# Editing a minibinder against PTS galactitol transporter subunit IIB

The target is PTS galactitol transporter subunit IIB from an Actinomycetes bacterium, possibly one domain of it: MNTEKNRKKKILCSCGTGIASCSFISSEIEKLLAENGVDAEIIKCRMSDINDYCRKVDLIISTAQLPPSIDKTKISGIPFITGNNLEETKEEILKFFGK

The starting binder has 72 residues: SRKKKIKEIIKEAKKIIKKVKEGKEEAIEELKELFEEIEEEAQWDLSDEEWEEADEVVEEMIELIVKIRKQN

This is the structural model for those sequences.
């Protein structure tokens, strides 16, 4: 059903120490998505709020370990900071969106 | 305890930040390792004050890591 597949997907960005990591990482993800024609919404939250937000999103990008109760696809955001395995991480994100 | 370990990692990160700012850019790989430890270790059991201190240090770490990574 094309209508269901055209639903705008949501990414949750949540990081171990909070604001600084997520601000940089979300900006980098926005650039990646725009460069590849992906239309997705990015939501940021503190790790303490992650249980409230996880069910509302399709993908989690986080620098920290998630609570054991979270059963959602997670991709590490750390490569956006360090540069280590960055291209592999970008490919994994794009693959999630069918690119 | 986990809180004591994180305080020690933050203290070490401040030392490495100083080295990088003094021009010892080879220390950047150690800074990347500390960033990963802080993010993975700084879980949901930190106080608000500990979160604020960690976030300030992490912000500076990110600025240096990204700056040097993009220059090289």

The site centers on a target loop, Cys15 to Gly18, and the adjoining helix carrying Ile19, Ala20, Ser21 and Phe24. Around these lie the target's Met47, a loop from Thr63 to Pro67, and a largely hydrophobic patch formed by Ile78, Phe80, Ile81 and Thr82. The binder meets this surface with helices 2 and 3.

Every structure and every effect on binding described here comes from computation, not experiment. Each mutant is made from, and compared with, the best design so far, called the template. Edits always refer to binder residues.

## 1. Trp51 to Leu and Glu63 to Val

Taken together, these helix 3 edits are predicted to favor binding. Trp51 rests against the target's Gly16 and Thr17, which the smaller Leu only grazes. Binder position 63 makes no lasting contact as either Glu or Val.

Helix 2 gains contacts: Glu40 with target Ile78, Gln43 with target Met47, and a hydrogen bond from Trp44 to the target's Gln65 backbone. Removing the bulky ring may let the binder settle differently, but neither edit can be credited alone. This mutant becomes the template.

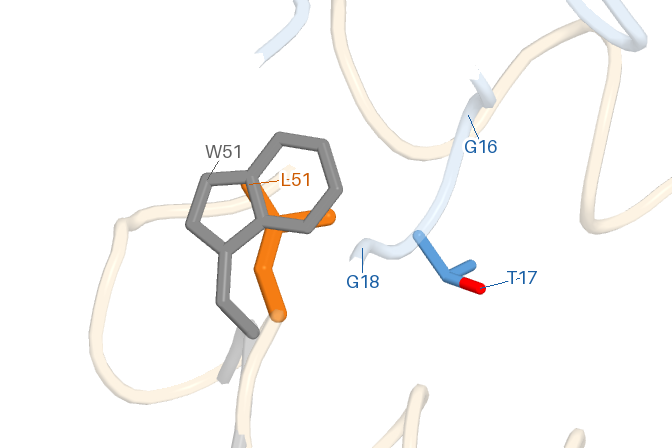
Trp51 to Leu beside target Gly16, Thr17 and Gly18, with the old side chain gray, the new one orange and target residues blue. Each close-up shows one of several predicted models, with close polar atoms joined by dashes; the discussion ignores those that don't recur across predictions.

## 2. Lys32 to Gln and Glu36 to Tyr

This helix 2 pair underperforms the template in predicted binding. Gln32 still touches target Thr82 but lacks the hydrogen bond Lys makes to its backbone, while Tyr36 lies against target Ile78 as Glu does. Binder Glu39 also loses its backbone hydrogen bond and packing with target Thr17. The missing bonds may explain the decline, though the edits are not separated.

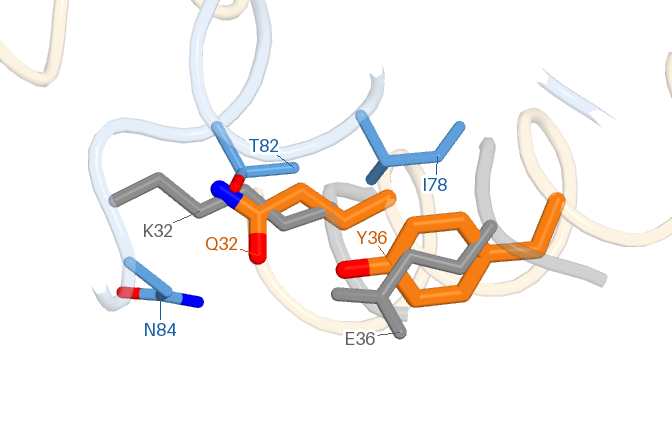
Lys32 to Gln and Glu36 to Tyr, with target Ile78, Thr82 and Asn84.

## 3. Ile38 to Ala and Ile62 to Met

When you put these edits into the binder, predicted affinity falls. Position 38, on helix 2, only brushes target Thr17 either way. On helix 3, Met62 keeps Ile's target partners: Ala20, Ser21, Phe24 and Ile81. However, binder Glu39 loses its hydrogen bonds to the target's Gly16 and Thr17 backbone. Either the smaller Ala or the more flexible Met might unsettle the fit.

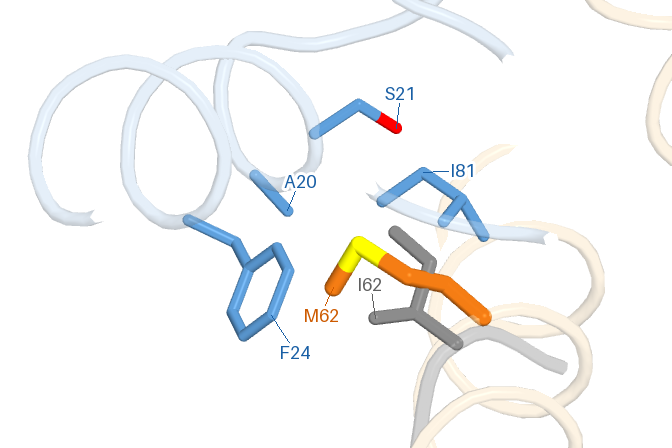
Ile62 to Met, with target Ala20, Ser21, Phe24 and Ile81.

## 4. Asp55 to Asn

Swap in Asn here and the binder is expected to bind much like the template, which stays. Asp55, on helix 3, touches target Thr17 and Gly18 and hydrogen-bonds to the backbone of Ile19 and Ala20, where exposed NH groups at a helix start welcome an acceptor. Asn keeps only the Ala20 bond, suggesting that neither the charge nor both bonds are required.

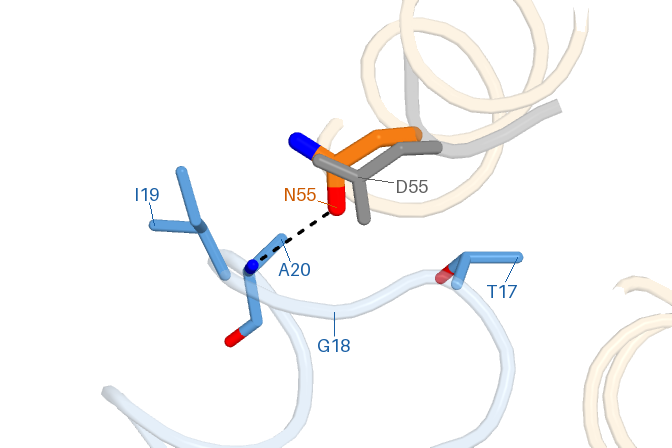
Asp55 to Asn, with target Thr17, Gly18, Ile19 and Ala20.

## 5. Glu29 to Ala

This edit weakens predicted affinity. Glu29, on helix 2, has just a glancing contact with target Asn84, and Ala has no stable one. Binder Trp44 loses its bond to target Gln65, but that also happens in mutant 4 without penalty. The contacts do not explain this result.

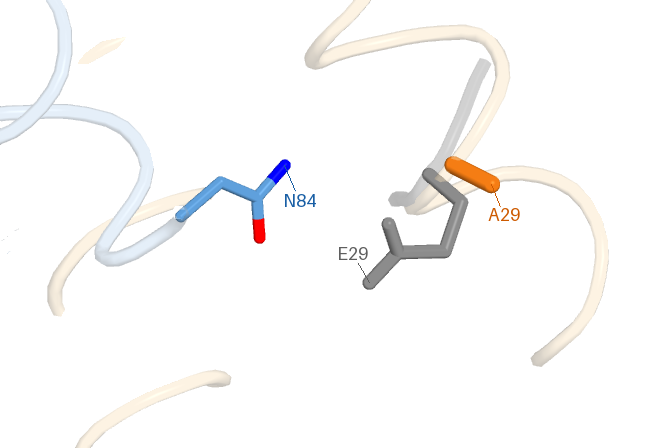
Glu29 to Ala, with target Asn84.

## 6. Phe35 to Ile and Leu51 to Glu

Taken together, these edits appear binding-neutral in the model. Phe35, on helix 2, covers target Ile78 and Ile81, whereas Ile reaches only Ile81. Glu51 trades Leu's faint contact with the target loop for a salt bridge to target Arg46. A loss and a gain may cancel, or both may be minor. Neither edit is kept.

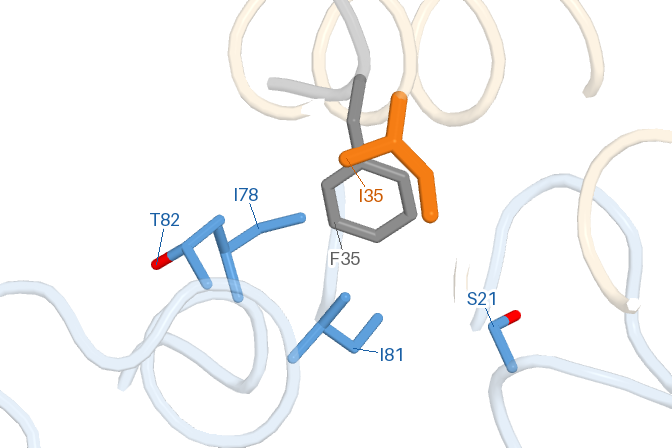
Phe35 to Ile, with target Ser21, Ile78, Ile81 and Thr82.

## 7. Glu39 to Asp

This mutant falls far short of the template in predicted binding. Glu39 extends from helix 2 to hydrogen-bond with the target's Gly16 and Thr17 backbone and the side chains of Thr17, Ser21 and Thr63. Such a nest of NH and hydroxyl groups suits a carboxylate.

Asp loses all those bonds, instead touching target Thr63 and Ile78 and bonding to the Ala64 backbone. It has the same charge but is one carbon shorter, so reach seems to matter.

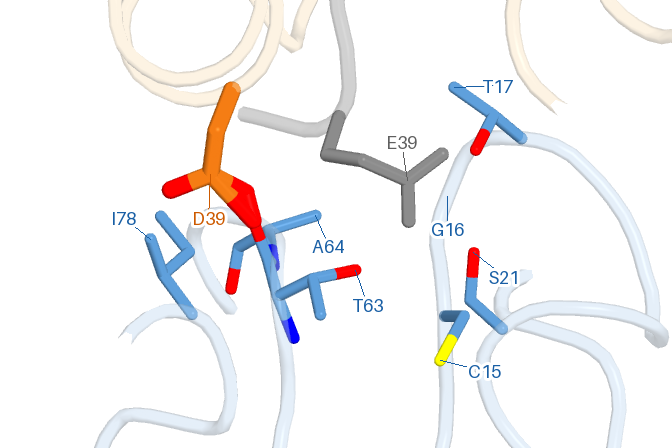
Glu39 to Asp, with target Cys15, Gly16, Thr17, Ser21, Thr63, Ala64 and Ile78.

## 8. Phe35 to Asn

When you put Asn at this position, computed affinity falls. The small polar side chain scarcely meets target Ile78 and Ile81, and binder Glu39 loses its bond to the target's Thr17 backbone. Since Ile35 is tolerated in mutant 6, this spot probably needs hydrophobic cover more than an aromatic ring.

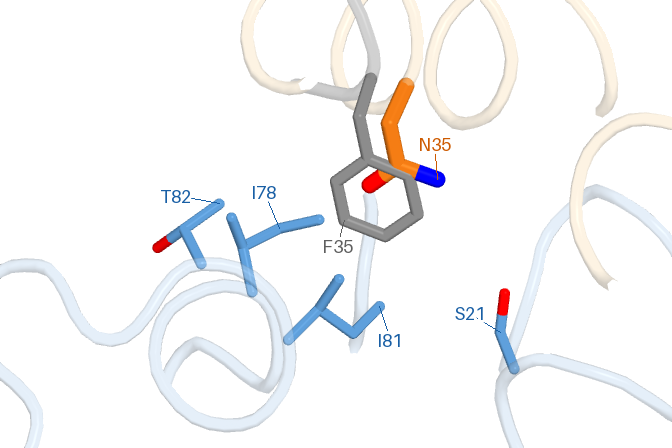
Phe35 to Asn, with target Ser21, Ile78, Ile81 and Thr82.

## 9. Phe35 to Ile and Glu39 to Tyr

Swap in this pair and you get a far weaker predicted binder. Ile35 only skims target Ile81 and Thr82. Tyr39 packs widely, against target Thr17, Ser21, Thr63, Ile78 and Ile81, but hydrogen-bonds only to Ser21. Given mutants 6 and 7, losing Glu39 is the likelier cause: extra packing does not seem to replace its polar network.

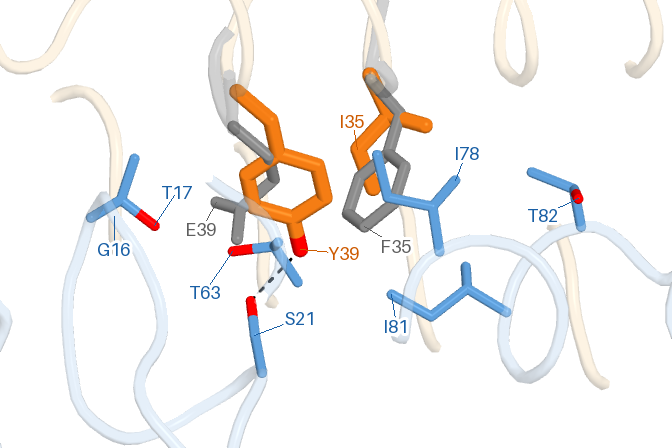
Glu39 to Tyr and Phe35 to Ile, with target Gly16, Thr17, Ser21, Thr63, Ile78, Ile81 and Thr82.

## 10. Glu36 to Pro and Glu39 to Lys

These edits sharply weaken predicted affinity. Pro36 still contacts target Ile78, though proline tends to disrupt a helix. Lys39 bonds to target Ser21 and touches Thr63, but loses the bonds to the Gly16 and Thr17 backbone, whose NH groups its positive amine cannot accept bonds from. Both edits could contribute.

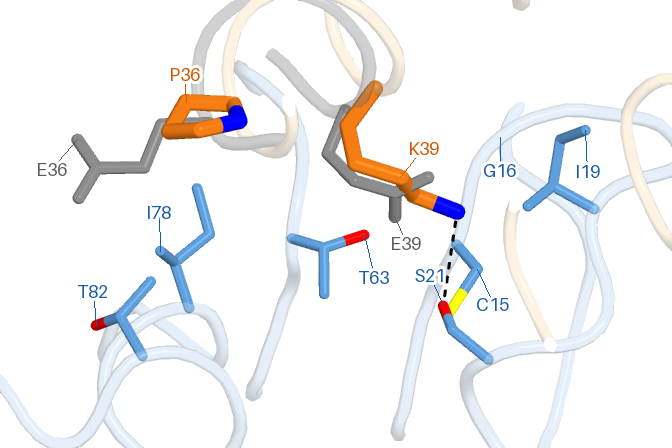
Glu39 to Lys and Glu36 to Pro, with target Cys15, Gly16, Ile19, Ser21, Thr63, Ile78 and Thr82.

## 11. Glu36 to Thr

Taken on its own, this edit appears binding-neutral in the prediction and is not kept. Thr leans on target Ile78 just as Glu does. That contact presumably uses the side chain's carbon atoms and has little need of the charge.

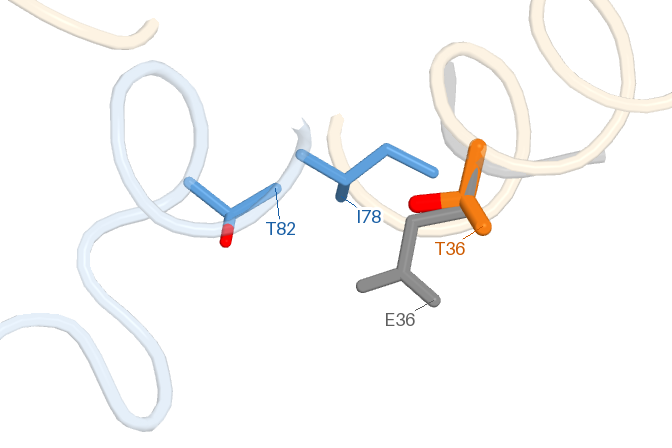
Glu36 to Thr, with target Ile78 and Thr82.

## 12. Phe35 to Trp and Glu59 to Asp

This pair trails the template in predicted binding. Trp35 keeps target Ile78 and Ile81, adds Thr63 and Thr82, and hydrogen-bonds to Ser21. Asp59, on helix 3, retains Glu's contact with target Ala20. Meanwhile binder Glu40, Gln43 and Trp44 lose contacts. The larger ring may crowd the interface, but Asp, a poorer helix former than Glu, could also be responsible.

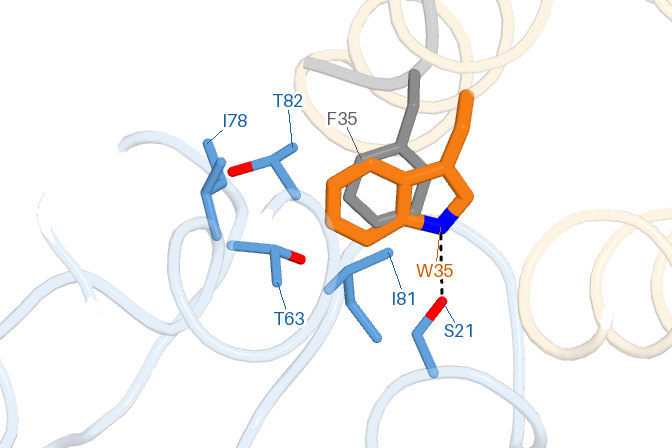
Phe35 to Trp, with target Ser21, Thr63, Ile78, Ile81 and Thr82.

## 13. Glu41 to Asp and Asp55 to Ser

When you put these edits into the binder, modelled affinity drops. On helix 2, the shorter Asp41 loses Glu's hydrogen bond to target Gln65. Ser55 bonds to the target's Thr17 backbone but gives up both Ile19 and Ala20, whereas the tolerated Asn55 keeps one. Either loss could account for the decline.

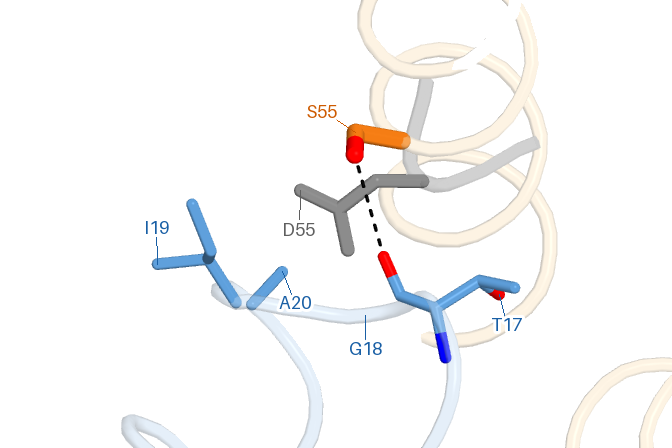
Asp55 to Ser, with target Thr17, Gly18, Ile19 and Ala20.

## 14. Glu36 to Gln

Swap in Gln and predicted binding stays about level with the template, which is retained. Gln preserves the contact with target Ile78, although binder Glu40 loses its own. As with Thr, removing the charge at position 36 seems to cost little.

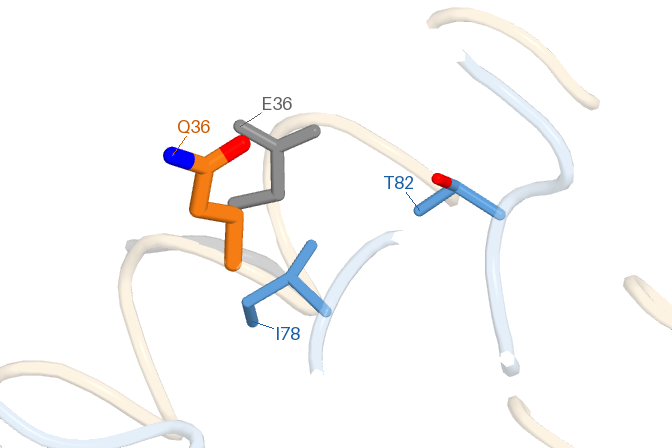
Glu36 to Gln, with target Ile78 and Thr82.

## 15. Glu39 to Asn

This edit greatly weakens computed affinity. Asn touches and hydrogen-bonds to target Thr63 alone, abandoning Gly16, Thr17 and Ser21. Short and neutral, it apparently cannot supply the two well-placed acceptor oxygens that Glu brings to the loop.

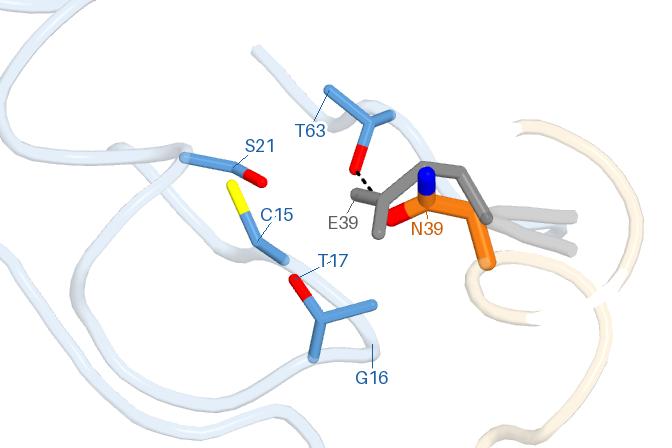
Glu39 to Asn, with target Cys15, Gly16, Thr17, Ser21 and Thr63.

## 16. Asp55 to Glu

Taken on its own, this edit is predicted to be roughly neutral for binding and is not kept. Glu still touches target Thr17 and bonds to the Ile19 backbone, but loses Gly18 and Ala20. Together with Asn55, this suggests that one bond to the start of the target helix is enough.

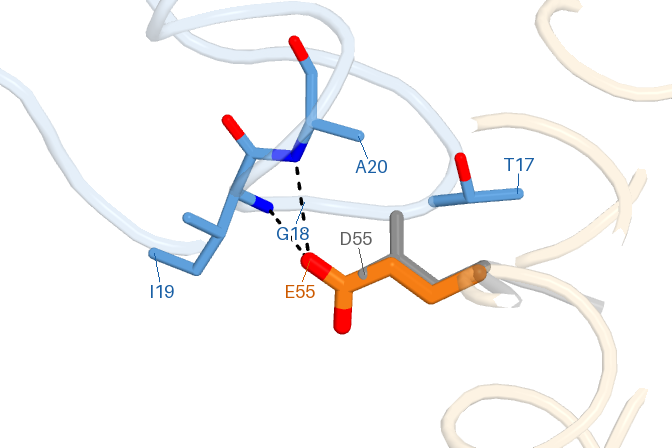
Asp55 to Glu, with target Thr17, Gly18, Ile19 and Ala20.

## 17. Gln43 to Ala

This mutant outperforms the template in predicted binding. Position 43, on helix 2, lies against target Gly16 and Met47 both before and after, so the contacts alone give no explanation. Ala may help because it favors a helix and fills the spot without confining a flexible polar side chain. This mutant becomes the template.

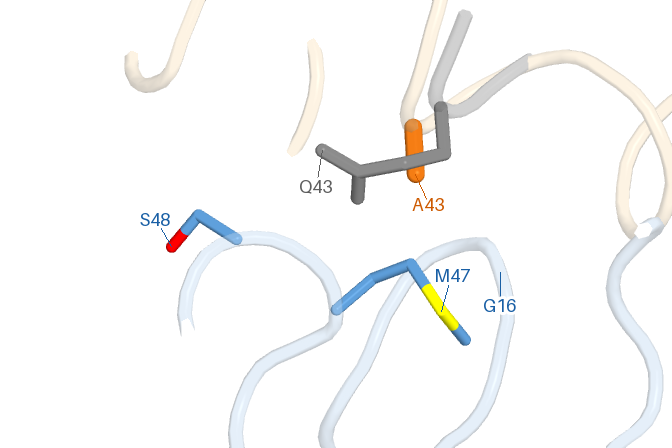
Gln43 to Ala, with target Gly16, Met47 and Ser48.

## 18. Ile62 to Ala

When you put Ala here, predicted affinity falls. Ile62 spans target Ala20, Ser21, Phe24 and Ile81, while Ala reaches only Ile81. Binder Glu39 and Asp55 also lose bonds to target Ser21 and Ile19, respectively. Ala probably leaves this hydrophobic hollow underfilled, and the Met in mutant 3 hints that shape may count as well as bulk.

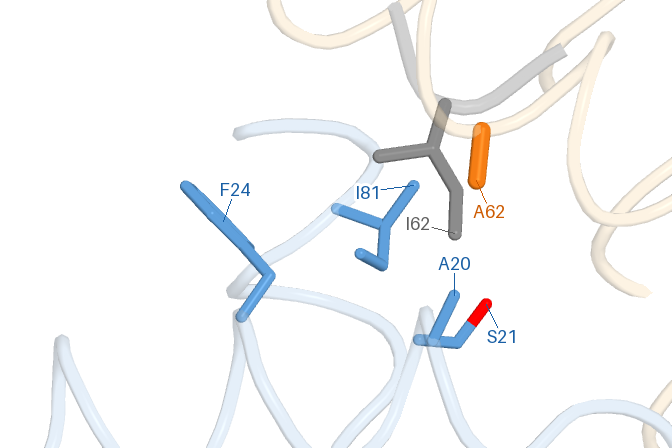
Ile62 to Ala, with target Ala20, Ser21, Phe24 and Ile81.

## 19. Glu39 to Phe and Asp55 to Asn

Swap in these two and the binder is predicted to be far weaker. Phe39 touches target Thr63 and Ile78 but offers no side-chain hydrogen bonds, and Asn55 now merely grazes target Thr17. The binder shifts position, and its Ala43 and Trp44 leave target Met47. Asn55 alone is tolerated on the earlier template, so Phe39 is the likelier cause.

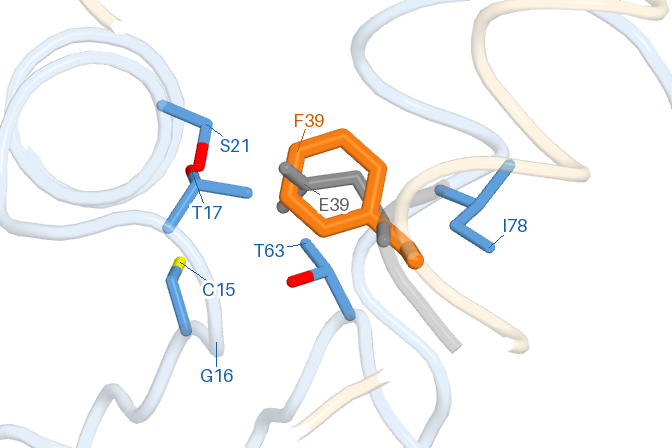
Glu39 to Phe, with target Cys15, Gly16, Thr17, Ser21, Thr63 and Ile78.

## The best design

Mutant 17 is the best overall, carrying Trp51 to Leu, Glu63 to Val and Gln43 to Ala. Its predicted binding is far better than the starting design's, and its interface is modelled with confidence.

Its sequence is: SRKKKIKEIIKEAKKIIKKVKEGKEEAIEELKELFEEIEEEAAWDLSDEELEEADEVVEEMIVLIVKIRKQN

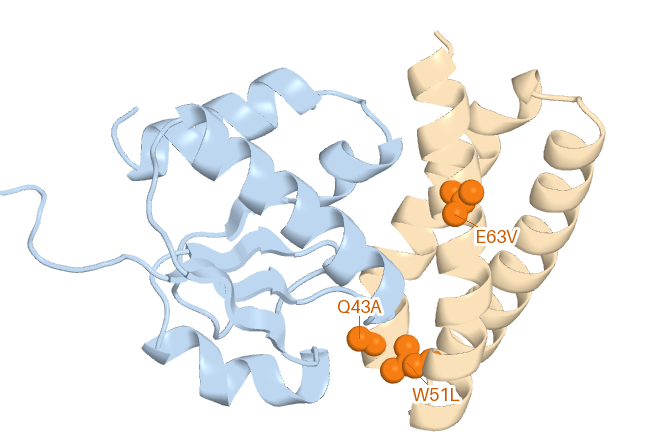
The whole final complex, with the target pale blue, the binder pale orange and side chains that differ from the start as orange spheres.

## What this target wants from a binder

Above all, the predictions favor Glu at binder position 39, reaching the backbone and hydroxyl groups of target Gly16, Thr17, Ser21 and Thr63. Every mutant replacing it, whether with a shorter, aromatic or positive residue, fares far worse. They also favor an acceptor at binder position 55 that reaches the target's Ile19 or Ala20 backbone, with Asp, Asn and Glu all serving.

Beside these polar anchors, they favor fitted hydrophobic side chains: binder Phe35 over target Ile78 and Ile81, and binder Ile62 between target Ala20, Phe24 and Ile81. Near the target loop, they favor Ala43 and, with Val63 alongside, Leu51 over Trp. Binder position 36 accepts Glu, Gln or Thr. Binder Lys32, Trp44 and Arg69 add bonds to the target backbone, though none is tested alone.

The predictions argue against replacing Glu39, putting a small polar residue at 35, shrinking Ile62, or trimming Glu29 to Ala. Nor do they reward bulk simply for touching more of the target.